# Reshaping a minibinder for Imm1, substitution by substitution

The starting design is a helical minibinder of 66 residues that rests its second and third helices against immunity protein Imm1 from Pseudonocardiaceae.

Target sequence: MTDLLELTGFHVDDVPDVDAFVARVREFAAQGLEVGHFWVIAAGPKDVRAADHVELEFGISDKPGVGVLAFGQGDEHYVPAHGTNEDEVEYMLGGLHPSYLPAKAEVPLEDVYAGLDQFLHTQRCPVVLDWIQVSG

Starting binder: MVEIAKILLKILAELIKEGKADFGIFYYFYMRLKEIAKELKKEGKDEEAKKIEARQRKLRYEFFSQ

None of these binders has been made or assayed, so every structure and outcome is a computed prediction.

On binder helix 2, Phe23, Tyr30, Met31 and Lys34 follow the target strand from His97 to Tyr100. On helix 3, Lys50, Ala54 and Arg57 meet target Asp75 to His77, while Arg60, Tyr61 and Phe64 lie across several strands.

Each variant is compared with the parent sequence, the best design so far. Residues belong to the binder unless identified as the target's.

## Tyr30 to Trp and Lys58 to Gln

Is binding better after these substitutions, or not?

Result: Not. It is predicted to be far worse.

In the parent, Tyr30 hydrogen-bonds to target Ser99 and Lys58 rests on target Val48. The variant cannot be placed reliably on the target, and neither substitution can be singled out.

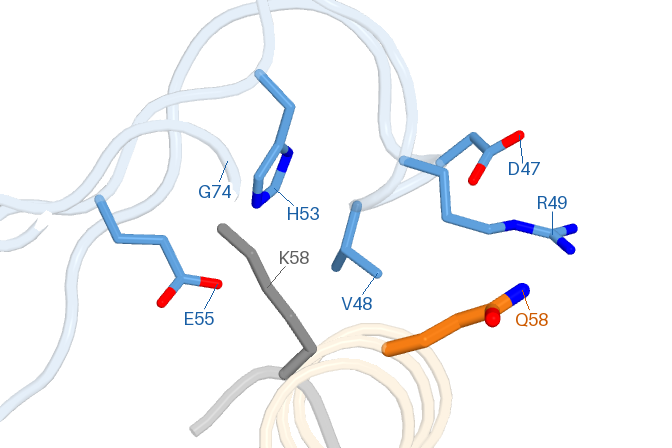
Lys58 to Gln near target Val48, Arg49 and Gly74, with the old side chain gray, the new one orange and target residues blue. Dashes in these pictures mark polar contacts in a single prediction; some don't hold up in repeat predictions, and the text doesn't count them.

## Lys50 to Arg

Is this substitution affinity-enhancing, affinity-reducing or affinity-neutral?

Result: About neutral, as modelled, so the parent stays.

Arginine keeps the positive charge and the contact with target Asp75, but loses lysine's salt bridge to target Glu76. That bridge may contribute little.

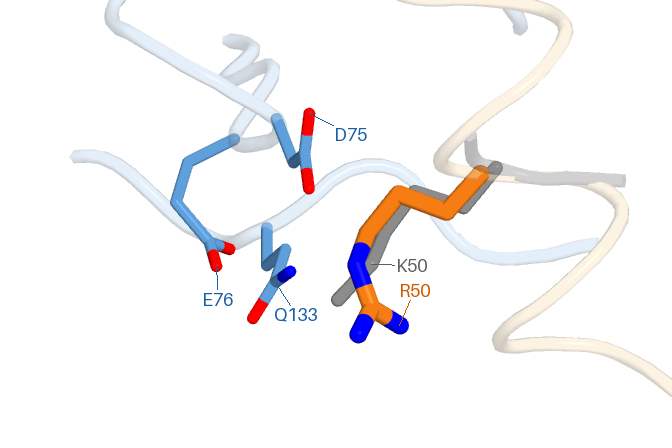
Lys50 to Arg beside target Asp75, Glu76 and Gln133.

## Lys51 to Arg

Does arginine here raise, lower or preserve binding?

Result: It roughly preserves predicted binding and is not adopted.

Either side chain only grazes target Asp75 from helix 3, so there is probably little to gain or lose.

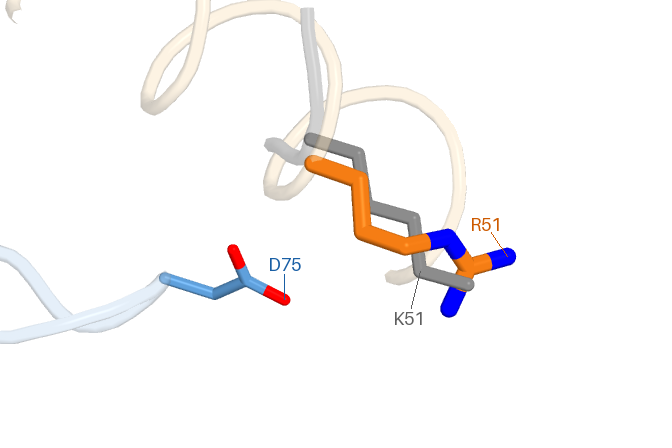
Lys51 to Arg near target Asp75.

## Tyr27 to His

Is histidine at this helix 2 position likely to reinforce the interaction?

Result: Yes, the predicted gain is large, and His27 joins the parent sequence.

Tyrosine only skims target Pro98 and Tyr100, whereas histidine sits against target His97 and hydrogen-bonds to it. Phe26 and Tyr30 also settle onto that residue, suggesting that the smaller ring lets the helix fit more snugly. Meanwhile, Tyr30 trades its hydrogen bond to target Ser99 for simple contact, and Tyr61 leaves target Glu55.

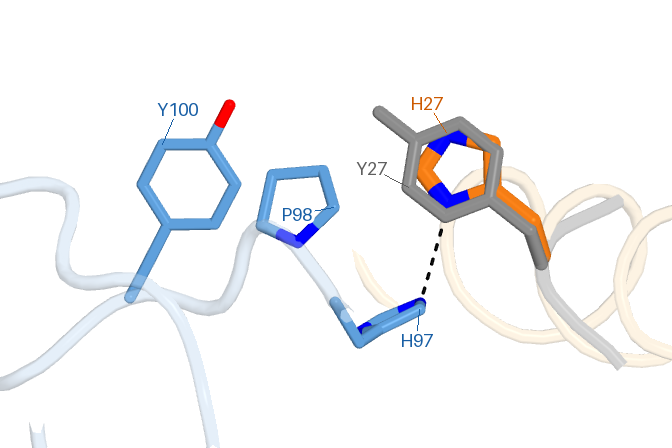
Tyr27 to His with target His97, Pro98 and Tyr100.

## Ser65 to Thr

Does threonine near the end of helix 3 weaken or strengthen binding?

Result: It strengthens predicted binding and is carried forward.

Serine hardly reaches target Gly9, but threonine rests against it. Glycine leaves its backbone exposed, and threonine's extra methyl group plausibly covers that space.

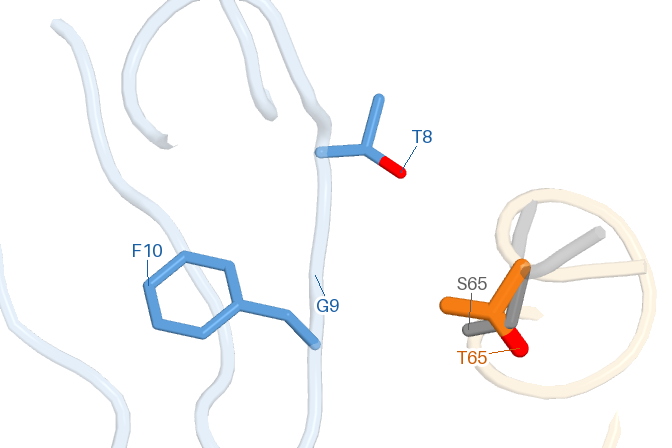
Ser65 to Thr beside target Thr8, Gly9 and Phe10.

## Lys51 to Glu and Phe64 to Ile

Is this variant worth synthesizing for tighter binding?

Result: No, it is expected to bind far worse.

Lys51 is peripheral, while Phe64 contacts target Thr8, Leu93 and His97 and makes a backbone hydrogen bond to that threonine. The variant finds no dependable binding position. Losing the broad ring could be responsible, as could placing a negative charge near target Asp75.

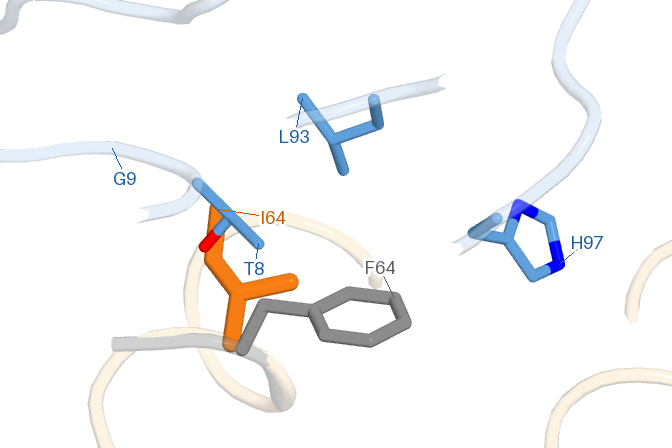
Phe64 to Ile, overlaid on the parent's pose, with target Thr8, Leu93 and His97.

## Phe26 to Leu

Is binding better with leucine here, or not?

Result: Not. The computed outcome is far worse.

Leucine still touches target His97, but His27 loses its hydrogen bond to that residue, and Phe64 loses its backbone bond to target Thr8. The flat ring may help hold helix 2 in an arrangement that leucine cannot support.

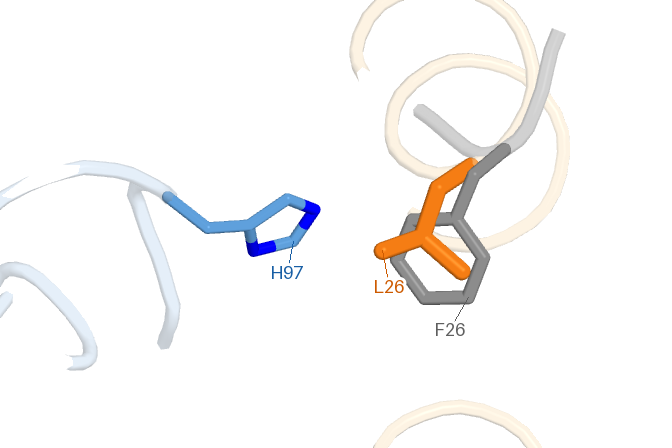
Phe26 to Leu beside target His97.

## Arg57 to Leu

Does this substitution count as affinity-enhancing, affinity-reducing or neutral?

Result: Strongly affinity-reducing, by prediction.

Arg57 lies against target His77 and hydrogen-bonds to it. Leucine is shorter and its side chain cannot hydrogen-bond, which may explain why no convincing complex emerges.

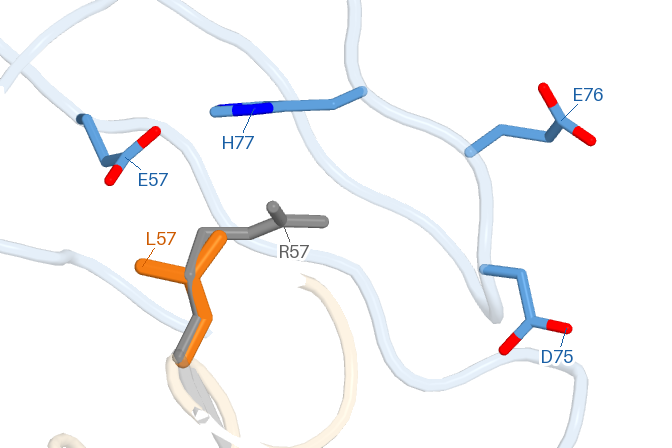
Arg57 to Leu, overlaid on the parent's pose, with target Glu57, Asp75 and His77.

## Arg60 to Lys

Does lysine here raise, lower or preserve binding?

Result: It sharply lowers predicted binding.

Arg60 touches target Phe38 and Leu93, forms a salt bridge with target Glu57 and hydrogen-bonds to target Ser99. With lysine, the binder's placement becomes uncertain. Charge alone seems insufficient, perhaps because arginine's flat guanidinium group can serve several partners at once.

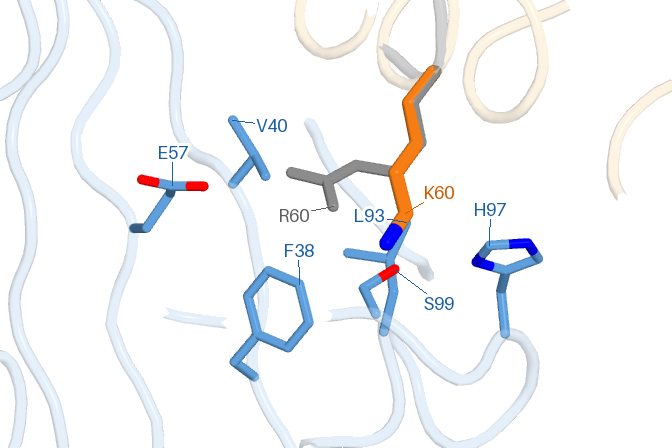
Arg60 to Lys, overlaid on the parent's pose, with target Phe38, Glu57, Leu93 and Ser99.

## Tyr30 to Met and Lys58 to Tyr

Is this pair likely to reinforce the interaction?

Result: No, it is predicted to undermine it severely.

The parent's Tyr30 lies along target His97, Ser99 and Tyr100, hydrogen-bonding to the last one's backbone, while Lys58 meets target Val48. The variant has no trustworthy pose. Losing tyrosine's ring and hydroxyl is a plausible cause, but so is added bulk at position 58.

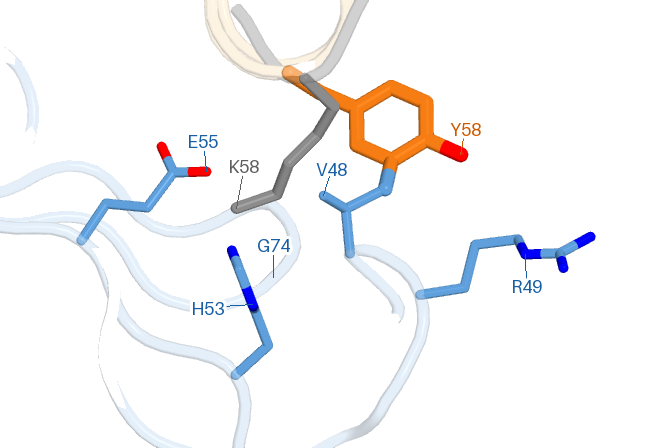
Lys58 to Tyr near target Val48, Arg49 and Gly74.

## Ala54 to Asn

Does asparagine here weaken or strengthen binding?

Result: It weakens modelled binding.

Asparagine keeps alanine's contact with target Asp75 and adds a hydrogen bond to its backbone. Elsewhere, Tyr61 reaches target His53 and Lys50 loses its bridge to target Glu76. The new bond may not repay the cost of fitting a larger polar group and stripping away its water.

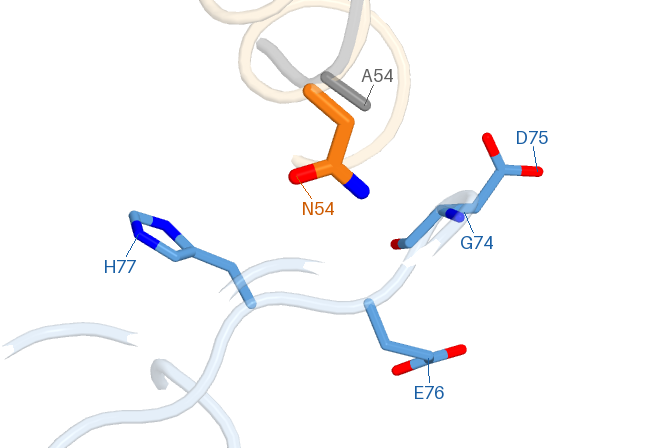
Ala54 to Asn beside target Gly74 through His77.

## Tyr61 to Trp

Is this variant worth making if the goal is tighter binding?

Result: Probably not; predicted binding looks unchanged, and the parent stays.

Tryptophan retains tyrosine's contacts with target Val40, Ala42 and Val48 and extends to target Gly9 and Phe10. This nonpolar patch accommodates the larger ring, though the contacts do not explain why it brings no gain.

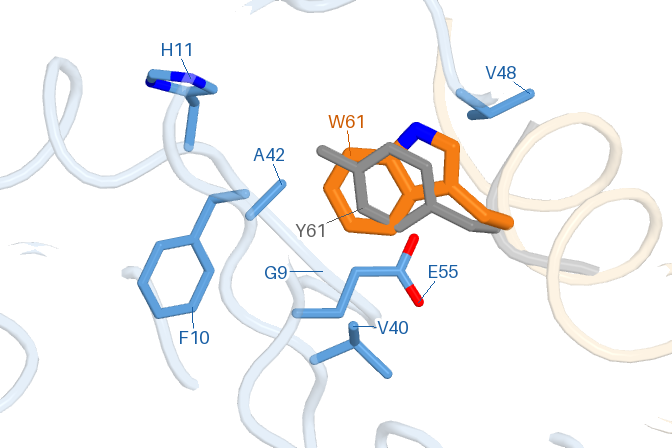
Tyr61 to Trp with target Gly9, Phe10, Val40, Ala42 and Val48.

## Lys34 to Arg and Tyr61 to Trp

Is binding better after this pair, or not?

Result: Better, according to the prediction, and both enter the parent sequence.

Like lysine, Arg34 pairs with target Glu88 and leans on target Tyr100. Trp61 again reaches target Gly9 and Phe10. Lys38 gains a salt bridge to target Glu88, while Glu62 leaves target Val48 and Phe64 loses its backbone bond to target Thr8. Since Trp61 alone is neutral, Arg34 probably contributes, either independently or together with it.

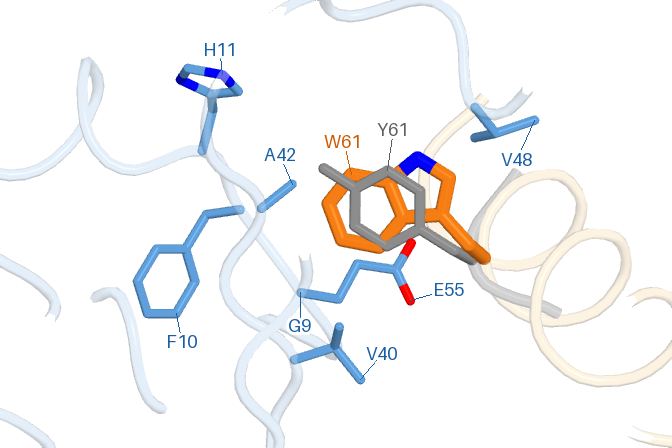
Tyr61 to Trp in the paired variant, with target Gly9, Phe10, Val40 and Val48.

## Phe23 to Tyr and Lys41 to His

Is this pair affinity-enhancing, affinity-reducing or neutral?

Result: Affinity-reducing, by a large computed margin.

Phe23 touches target Leu96 and His97. Tyr23 keeps only the latter and hydrogen-bonds to it, and Arg60 also reaches it, while His27 loses its hold on target His97 and Pro98. Position 41 touches target Gly136 either way. The new hydroxyl may compete with His27, although the substitutions are not tested separately.

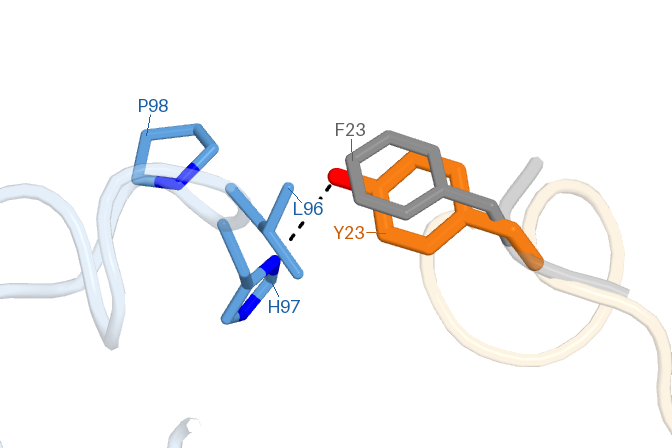
Phe23 to Tyr beside target Leu96, His97 and Pro98.

## Trp61 to Lys

Does this substitution raise, lower or preserve binding?

Result: It lowers predicted binding greatly.

Lysine gains a salt bridge to target Glu55 and a hydrogen bond to target His53, but of tryptophan's partners it keeps only target Val48. Thr65 also loses target Gly9. The polar contacts apparently cannot replace a ring covering the nonpolar patch.

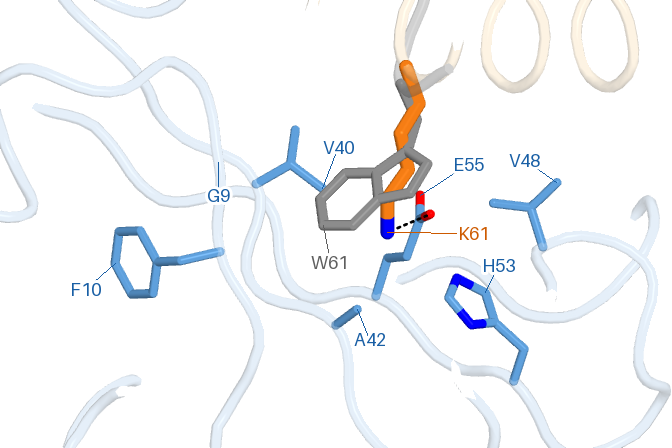
Trp61 to Lys with target Val40, Val48, His53 and Glu55.

## Lys58 to Thr

Is threonine here likely to reinforce the interaction?

Result: No, modelled binding stays about level, and the parent keeps Lys58.

Threonine still meets target Val48, as Glu62 now does, but lacks lysine's hydrogen bond to the backbone of target Gly74. That bond appears dispensable.

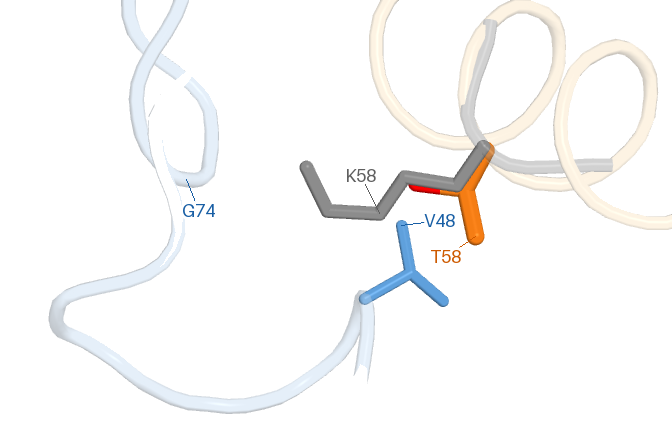
Lys58 to Thr near target Val48 and Gly74.

## Trp61 to Tyr and Thr65 to Ser

Does restoring these starting residues weaken or strengthen binding?

Result: It weakens predicted binding.

Tyr61 falls short of target Gly9 and Phe10, and Ser65 makes no stable contact, although Phe64 regains its backbone bond to target Thr8. Uncovering the glycine may matter, consistent with threonine's earlier benefit, but each substitution's share is unknown.

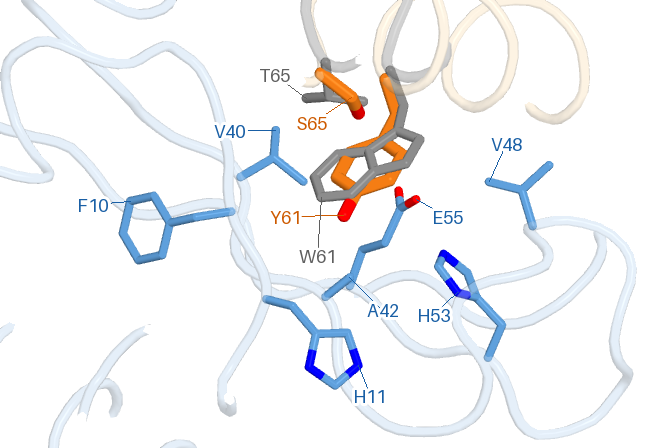
The Trp61 to Tyr and Thr65 to Ser variant, with target Phe10, Val40, Ala42 and Val48.

## Phe26 to Val and Lys50 to Thr

Is this variant worth synthesizing for a tighter grip?

Result: No, it is expected to bind far worse.

Val26 scarcely reaches target His97, and Thr50 only brushes target Asp75, without lysine's bridge to target Glu76. Hydrogen bonds from His27 to target His97 and from Arg60 to target Ser99 disappear. The resemblance to the Leu26 variant points toward the missing ring, though Thr50 may contribute.

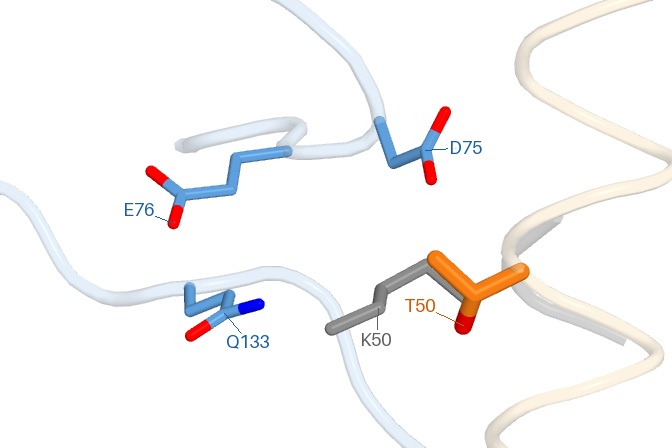
Lys50 to Thr beside target Asp75, Glu76 and Gln133.

## Arg34 to Tyr

Is binding better with tyrosine here, or not?

Result: Not. It is predicted to be worse.

Tyrosine still touches target Tyr100 and hydrogen-bonds to target Glu88, but the salt bridges from positions 34 and 38 to that glutamate are gone. This acidic site seems to prefer a positive partner.

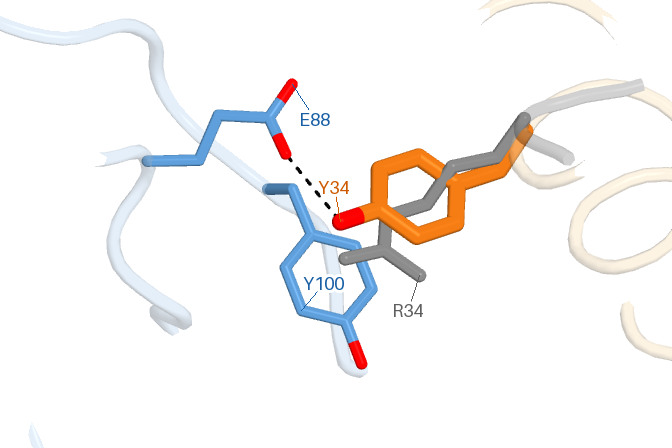
Arg34 to Tyr with target Glu88 and Tyr100.

## The final design

The best design overall carries Tyr27 to His, Lys34 to Arg, Tyr61 to Trp and Ser65 to Thr. It is predicted to bind far better than the start, with a confidently modelled interface.

Final binder: MVEIAKILLKILAELIKEGKADFGIFHYFYMRLREIAKELKKEGKDEEAKKIEARQRKLRWEFFTQ

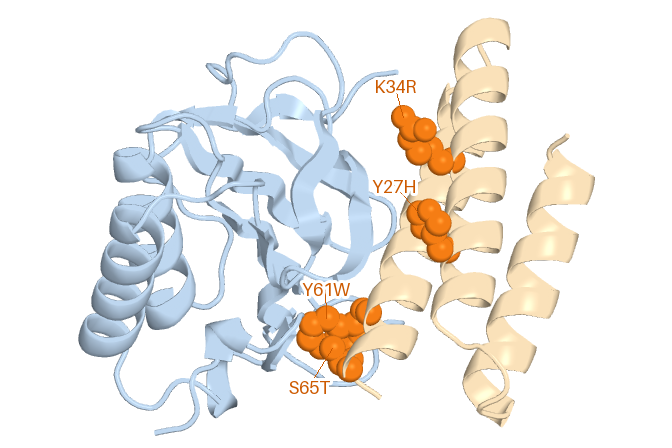
The final complex, with the target pale blue, the binder pale orange and side chains that differ from the start as orange spheres.

## What Imm1 wants from a binder

On helix 2, the predictions favor rings gathered around target His97: histidine at 27 for its hydrogen bond, supported by phenylalanine at 26. Phe23 and Tyr30 look worth keeping, though that evidence comes from paired substitutions. Positive side chains at 34 and 38 suit target Glu88.

On helix 3, they favor arginine at 57 and 60, a large aromatic at 61 over the target's nonpolar patch, and threonine at 65 against target Gly9. Alanine is preferred to asparagine at 54, and Phe64 is probably best retained. Arginine at 50 or 51 and threonine at 58 are tolerated.

The predictions argue against removing the ring at 26 or 61, replacing Arg60 even with lysine, or adding a polar contact at the expense of existing packing or the His27 hydrogen bond.